Target, a YkgJ family cysteine cluster protein from Desulfovibrionaceae: MTSSEERDATQAFLDSLPELESGESFRFSCHPGVRCFNACCSDLTMPLTPYDVLRLRRNLGMDSETFIAEHARVGQYPDTGFPLLHLRMSDHPLKLCPFVSDEGCTVYPDRSSACRTYPLGRATREDEDGNVVEQFFVVQEEHCRGFEETKAWTSATWLQDQGLEPYYRWNDAYMSLMARQRRTGTVLGPKHATMCLLAFYQLDRFADFVRGVHLFSRLDVDEARQERILADEEERLGFALEWAELVLFGDCATLRML

Starting binder, a nanobody (VHH): QVQLQESGGGLVQAGGSLRLSCAASGRTSIIDEMGWYRQAPGKERELVATIRSTGTKYYADSVRGRFTIARDNAKNTVYLQMNSLNPEDTAVYYCNAAFQFQGMDELLDYWGQGTQVTVSS

Structure prediction before any mutation:
């Protein structure tokens, strides 16, 4: 399909999805006793956000270089040049997810936001005050038998059960930064694209960069925060987003040059 | 689905003004950004101006200072006030509404059918 045909098909798919209103319930459960258990864990086009990769690397005990080499296809968003990673499927003829097993997902507690959100789809925007406004949809894959189960959910109870708050919080922050780049009308050049890949997807190497170039000597960051950034990858991701904003746009509300 | 209805195009003399309107209907609650693009004969479609639901605005350099974009969130309508028009502004002007569906590779959008703006010298 051409890029225009792919966009048209995606729009038609999204237009077909039932909306899920706040407080409205849906029935769903996926567990080993469901007929289709694990059937969706093959041949996926699954994006991995910076926070998805952070959680997966923690679960697997992998450095970023190894994780990317073994489990990711690295690309760029076409309209901004920001890094876009997808999970690499195995070479198996069925293109199985590398984390599927007879007993389920081997990284279940840290599975990607896409896997956690299913069977919901989520569209977002910001309101006039900058708060995220979201609309949920029900996405029913043809093979999925989880909708035959009796457990009822609202979007709120599903999100809580699936632990989606930190995923959405980090993912919305990443998308907001990318939206700022989109408004410039330009695509990141190779230097900045490489910097963003390092900062967002290679947090271990980003820490080495921060130490090696003495980055804090040029930034208004107190010592207690410096220690947290170097010790904790979630603190470091927050800093990485601020630093990238400062580098790309010359200003950041929460991070200043000395 | 989202439907976009443009109005306000036409013929105007150089130095004149026009006001374009675009009303969105349907599944409008998910629209993050609305804006205007234009396409002159033999040229690629180019961004003119956008406005987010937050009120944040962007203008292409070629129109900055001459065009003003505004949005009425209650009516789901975006306006483009075009002042000091010159013949180089002649194009079909398209309304665009864009939204972000999580897990997609790029923003998804809807387009109007376009309205002709012709600036005579």
């Amino acid at each position: 399909m051409t890029s225009s045909e792919e966009r048209d098909a995606t729009q038609a798919f999204l237009d077909s999805l039932p909306e899920l209103e706040s407080g409205e319930s849906f029935r769903f459960s996926c567990h080993p006793g469901v007929r289709c258990f694990n059937a969706c864990c093959s041949d996926l086009t699954m994006p991995l956000t910076p926070y998805d990769v952070l959680r997966l690397r923690r679960n697997l005990g992998m450095d970023s270089e190894t994780f990317i080499a073994e489990h990711a296809r690295v690309g760029q968003y076409p309209d901004t040049g920001f890094p876009l990673l997808h999970l690499r499927m195995s070479d198996h003829p069925l293109k199985l997810c590398p984390f599927v097993s007879d007993e389920g997902c081997t990284v279940y507690p840290d599975r990607s936001s896409a896997c956690r959100t299913y069977p919901l789809g989520r569209a977002t925007r910001e309101d006039e005050d900058g708060n995220v406004v979201e609309q949920f949809f029900v996405v029913q894959e043809e093979h999925c038998r989880g909708f035959e189960e009796t457990k009822a959910w609202t979007s709120a109870t599903w999100l809580q059960d699936q632990g989606l708050e930190p995923y959405y919080r980090w993912n919305d922050a990443y998308m907001s930064l990318m939206a700022r780049q989109r408004r410039t009308g330009t695509v990141l050049g190779p230097k900045h694209a490489t910097m963003c890949l390092l900062a967002f997807y290679q947090l271990d190497r980003f820490a080495d960069f921060v130490r090696g170039v003495h980055l804090f000597s040029r930034l208004d960051v107190d010592e207690a925060r410096q220690e947290r950034i170097l010790a904790d990858e979630e603190e470091r991701l927050g800093f990485a987003l601020e630093w990238a904003e400062l580098v790309l746009f010359g200003d950041c509300a929460t991070l200043r040059m000395l | 689905q989202v439907q976009l209805q443009e109005s306000g195009g036409g013929l105007v003399q150089a130095g004149g003004s026009l006001r374009l309107s675009c009303a969105a209907s349907g599944r409008t609650s998910i629209i993050d950004e609305m804006g205007w693009y234009r396409q002159a004969p033999g040229k690629e479609r180019e961004l003119v101006a956008t406005i987010r639901s937050t009120g944040t605005k962007y203008y292409a350099d070629s129109v900055r200072g001459r065009f003003t974009i505004a949005r009425d969130n209650a009516k789901n309508t975006v306006y483009l006030q075009m002042n000091s028009l010159n013949p180089e502004d002649t194009a079909v002007y398209y309304c665009n509404a864009a939204f972000q569906f999580q897990g997609m590779d790029e923003l998804l959008d809807y387009w109007g059918q376009g309205t002709q703006v012709t600036v005579s010298s």

The site spans a helix near the target's N terminus (R7 to D15), a strand (G121 to D127) and a later helix (Y168 to T184). The nanobody meets it mainly with its three binding loops, CDR1, CDR2 and CDR3. Numbering is sequential along each chain and follows no antibody scheme.

Every structure and binding verdict here comes from computation, with no experimental measurement behind it. Each variant is compared with the parent, the best design so far, which stays in place unless a variant beats it. Changes are always in the binder.

What does L108H do in CDR3? Prediction: it scores below the parent. Leucine rests against the target's L14, and a polar ring may suit that greasy contact less well. The variant has no reliable pose in which to check this.

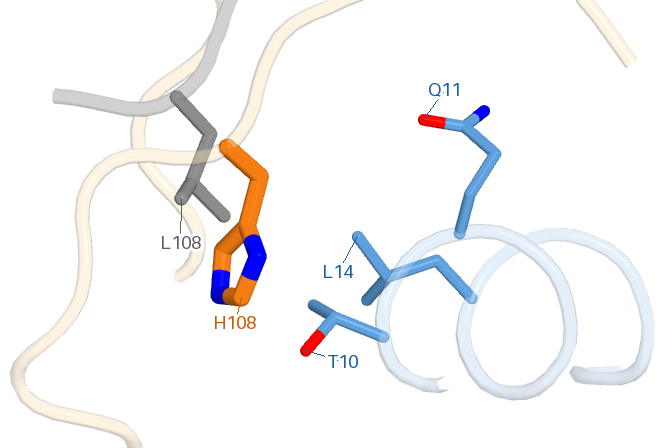
L108H near target T10, Q11 and L14, with the old side chain gray, the new one orange and target residues blue. Throughout, dashed lines are the polar contacts of just the one model drawn; some don't hold up in repeat predictions, and the text doesn't count them.

How does Q102V fare in CDR3? Prediction: the effect is negative. Glutamine lies along the target's R122, pairs with its backbone and hydrogen-bonds to target T124. Valine has no polar side chain to offer, a plausible cost, though its placement is uncertain.

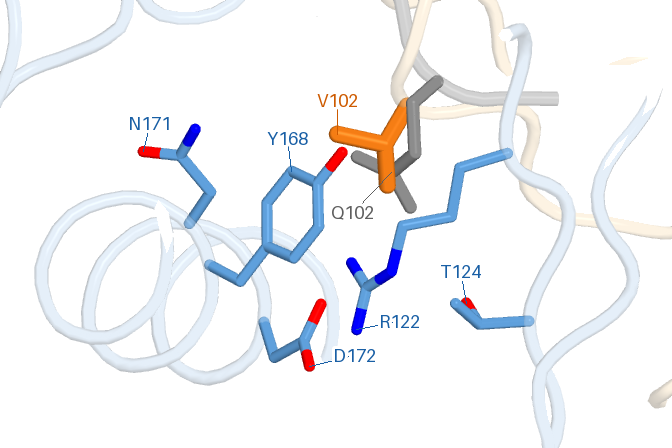
Q102V with target R122, T124, Y168, N171 and D172.

What follows from S53E/T54D in CDR2? Prediction: the pair scores below the parent, with no dependable pose. S53 hydrogen-bonds to the backbone of target E126, and T54 touches the same residue. Two new carboxylates may be repelled by the target's acidic run from E126 to D129.

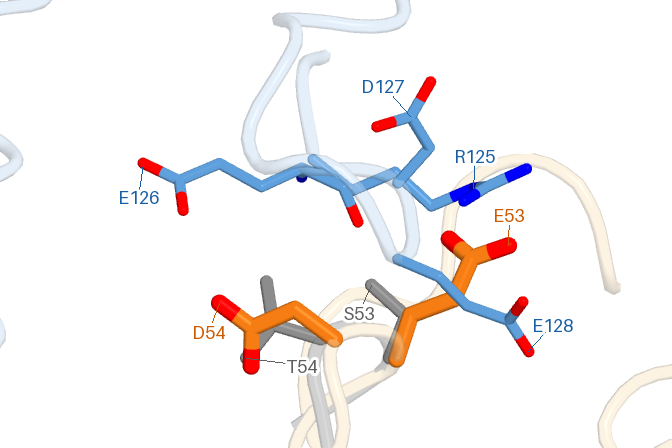
S53E/T54D laid onto the parent's pose, beside target R125, E126, D127 and E128.

What happens with R27I in CDR1? Prediction: the effect is strongly negative. Arginine hydrogen-bonds to the backbones of target L14 and L17, forms a salt bridge with E19 and touches F137. The variant cannot be placed confidently, but isoleucine can supply none of those polar links, which probably explains the drop.

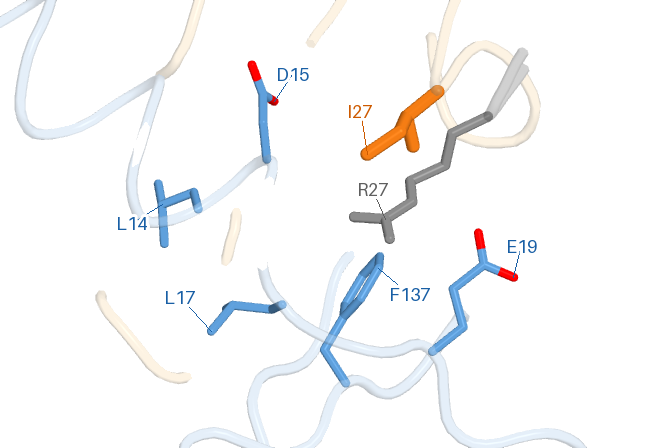
R27I with target L14, D15, L17, E19 and F137.

And S53R/F101P, in CDR2 and CDR3? Prediction: it scores far below the parent, and the binding geometry is unresolved. S53 bonds to the target's E126 backbone, while F101 nestles among target L14, L17, G121, R122 and F137. Proline removes that aromatic ring and constrains the loop, making it a likely culprit, although S53R may contribute.

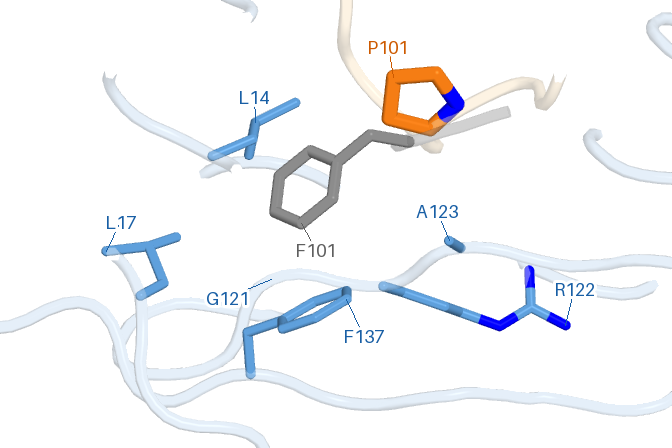
F101P with target L14, L17, G121, R122, A123 and F137.

Where does R27H/R52V land, in CDR1 and CDR2? Prediction: below the parent, without a trustworthy pose. Histidine is shorter than arginine and mostly neutral, so it is unlikely to keep the salt bridge to target E19. Valine removes a positive charge near target R183, but may also give up R52's contact with it.

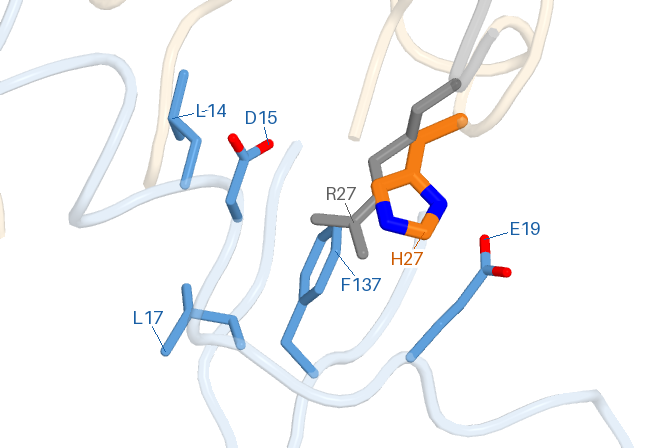
R27H with target L14, D15, L17, E19 and F137.

What is the effect of S29D/Y58F, in CDR1 and CDR2? Prediction: negative. S29 bonds to target R125 through its backbone, and Y58 leans on target R183 and T184. Both contacts could in principle survive these changes, and with the variant's pose uncertain, the loss is unexplained.

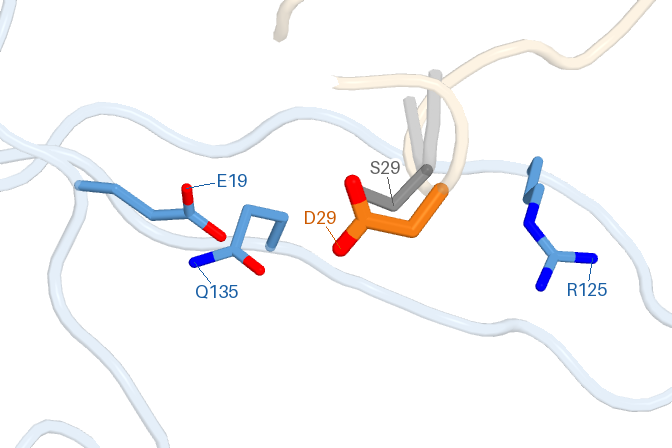
S29D with target E19, R125 and Q135.

How does Q100R/D105N compare, both in CDR3? Prediction: it scores above the parent and replaces it. R100 keeps glutamine's backbone pairing with target T124 and contact with M175, and adds a hydrogen bond to S176, despite nearing the positive R183. Position 105 trades target L84 and H86 for contact with T49 and a backbone hydrogen bond to Y77. Binder E33 also gains a salt bridge to target R183. These new links may account for the gain, but neither change is tested alone.

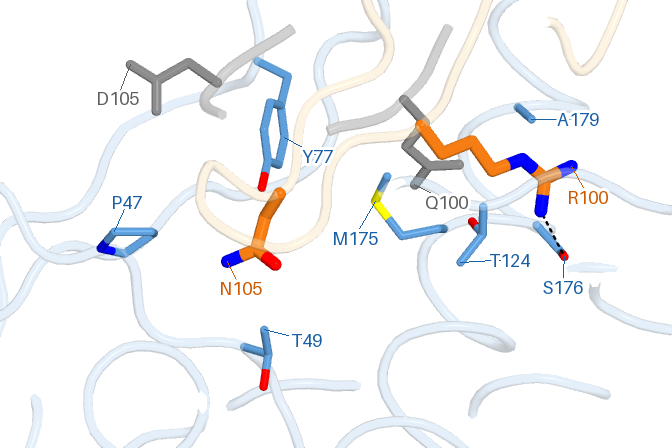
Q100R/D105N with target P47, T49, Y77, T124, M175, S176 and A179.

What comes of I31L/D109Y, in CDR1 and CDR3? Prediction: a large negative effect, and no reliable pose. I31 only grazes target R125, whereas D109 forms a salt bridge with target R182 and a backbone hydrogen bond to Q11. Losing that negative charge is the more likely cause.

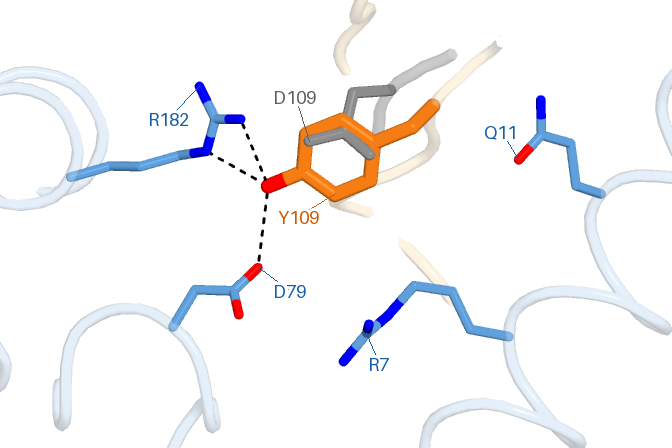
D109Y with target R7, Q11, D79 and R182.

What about I31W/G103D, also in CDR1 and CDR3? Prediction: the variant scores below the parent. Tryptophan, like isoleucine, hardly reaches target R125. Where glycine made little contact, D103 meets target T117 and G121 and hydrogen-bonds to the R122 backbone. Elsewhere, binder Q1, R27 and D32 each lose a contact. Those losses, or the cost of tucking a charge against the target, may outweigh the additions.

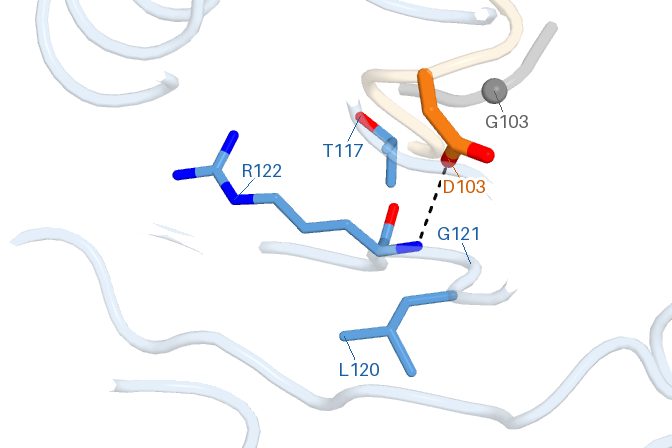
G103D with target T117, L120, G121 and R122.

What does E33D do in CDR1? Prediction: it scores far above the parent and takes its place. Aspartate keeps the salt bridge to target R183, while binder T50 and R52 now settle against that arginine. The shorter side chain may let CDR2 close in. It also sits near the like charge of target E126, so the contacts only partly explain so large a gain.

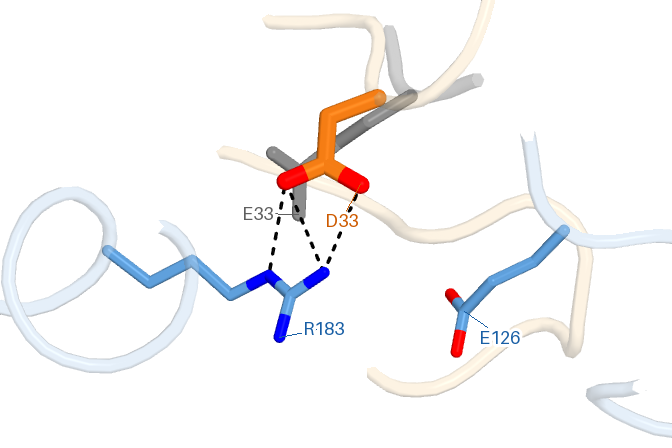
E33D with target E126 and R183.

How does T54Y/D109H fare, in CDR2 and CDR3? Prediction: the effect is strongly negative. Tyrosine lies against target D127 and E128, which threonine only brushed. H109 keeps the backbone bond to target Q11 but loses aspartate's salt bridges, which in this parent reach both R7 and R182. New salt bridges elsewhere do not rescue the variant. Together with D109Y, this suggests that an acid matters here, though both changes come with a partner.

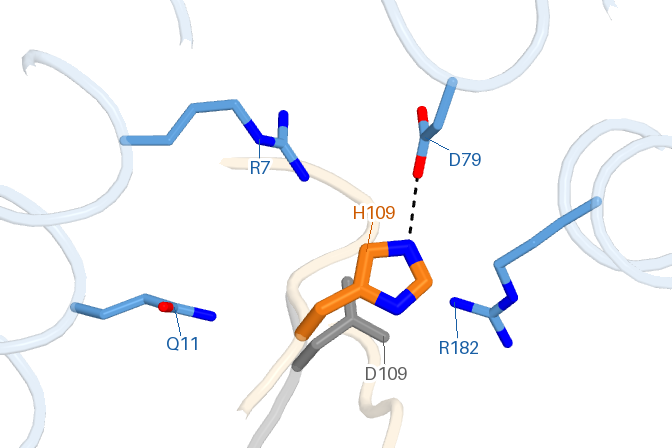
D109H with target R7, Q11, D79 and R182.

What follows from D33W/R100T, in CDR1 and CDR3? Prediction: it falls far below the parent. W33 touches target R183 but cannot form aspartate's salt bridge. T100 retains the contacts with target T124 and M175 but loses the hydrogen bond to S176. Both changes relieve a like-charge encounter, yet the lost polar links appear to matter more.

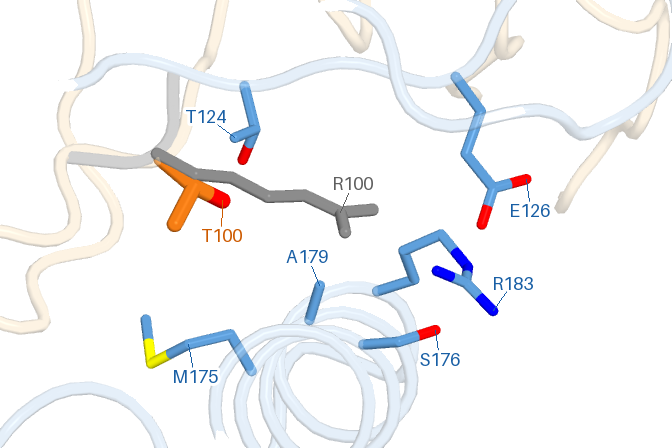
R100T with target T124, E126, M175, S176, A179 and R183.

Where does I30L/R52Q land, in CDR1 and CDR2? Prediction: below the parent. Leucine keeps isoleucine's contacts with target Q135 and F137 but loses A123. R52 forms a salt bridge with target E126 in this parent, and glutamine reduces it to a hydrogen bond. Either loss could contribute, and removing the positive charge beside target R183 does not compensate.

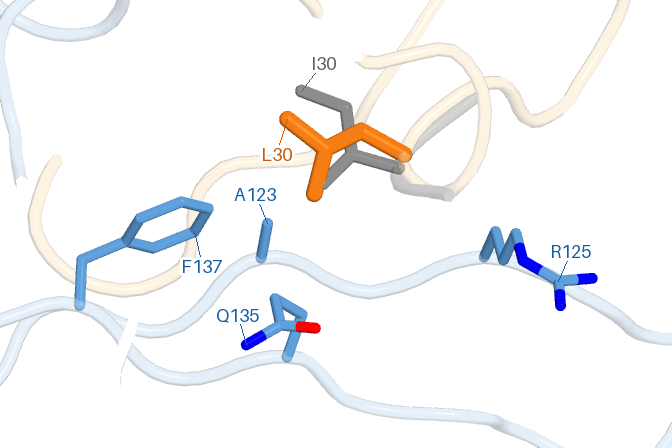
I30L with target A123, R125, Q135 and F137.

What is the effect of R27L/Y58R, in CDR1 and CDR2? Prediction: negative. L27 still touches target E19 and F137, but arginine's salt bridge and its hydrogen bonds to the target backbone are gone. R58 keeps tyrosine's contact with target R183, adds a bond to its backbone and reaches T184. As with the other replacements of R27, the missing polar links are a likely cost.

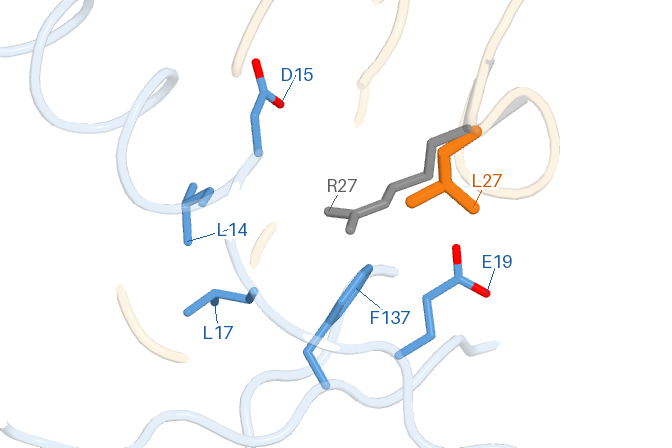
R27L with target L14, D15, L17, E19 and F137.

How does A98S/G103T compare, both in CDR3? Prediction: it scores above the parent and is carried forward. Serine, like alanine, scarcely meets target R182. T103 goes well beyond glycine's glancing contacts, resting on target A114 and making two hydrogen bonds to the R122 backbone. Binder Q102 also gains a hydrogen bond to that arginine. The contacts point to G103T, though it is not isolated. Since D103 also bonds to this backbone in a lower-scoring variant, threonine's neutrality may matter.

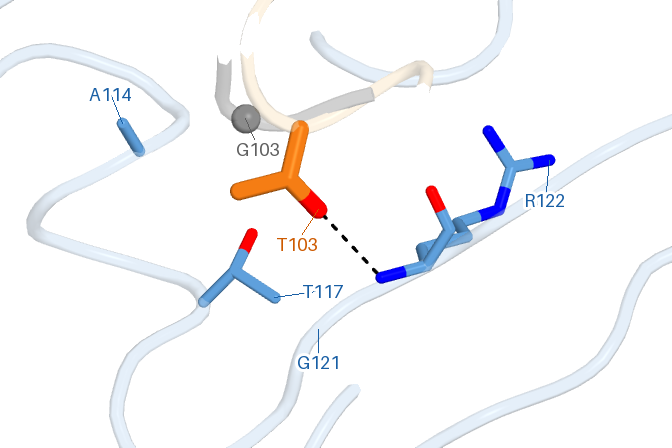
G103T with target A114, T117, G121 and R122.

The best design overall carries E33D/A98S/Q100R/G103T/D105N. It scores far above the start, and its predicted interface is confident.

Final sequence: QVQLQESGGGLVQAGGSLRLSCAASGRTSIIDDMGWYRQAPGKERELVATIRSTGTKYYADSVRGRFTIARDNAKNTVYLQMNSLNPEDTAVYYCNASFRFQTMNELLDYWGQGTQVTVSS

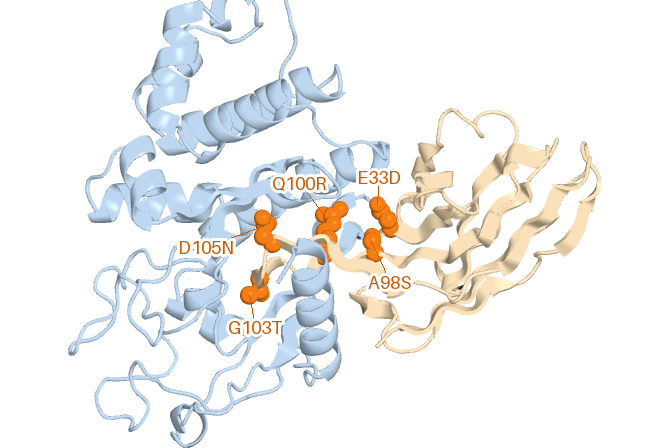
The final complex, with the target pale blue, the binder pale orange and side chains that differ from the start as orange spheres.

For this target, the predictions favor a CDR3 that pairs with the strand at R122 and T124. Within that loop they favor arginine at 100 to reach target S176, an aromatic ring at 101 against target L14, glutamine at 102 and leucine at 108. Neutral polar residues at 103 and 105 suit the target's R122 backbone and Y77, although each arrives with a second change.

Around that core, the predictions favor matched charges: binder R27 with target E19, R52 with E126, D33 with R183 and D109 with R182. Single changes give the firmest support for arginine at 27 and for aspartate over glutamate at 33. They argue against trading these salt bridges for bulk or greasy contact and, less firmly, against proline at 101 or a pair of acids at 53 and 54. A nearby like charge appears tolerable when the same side chain makes a useful polar link.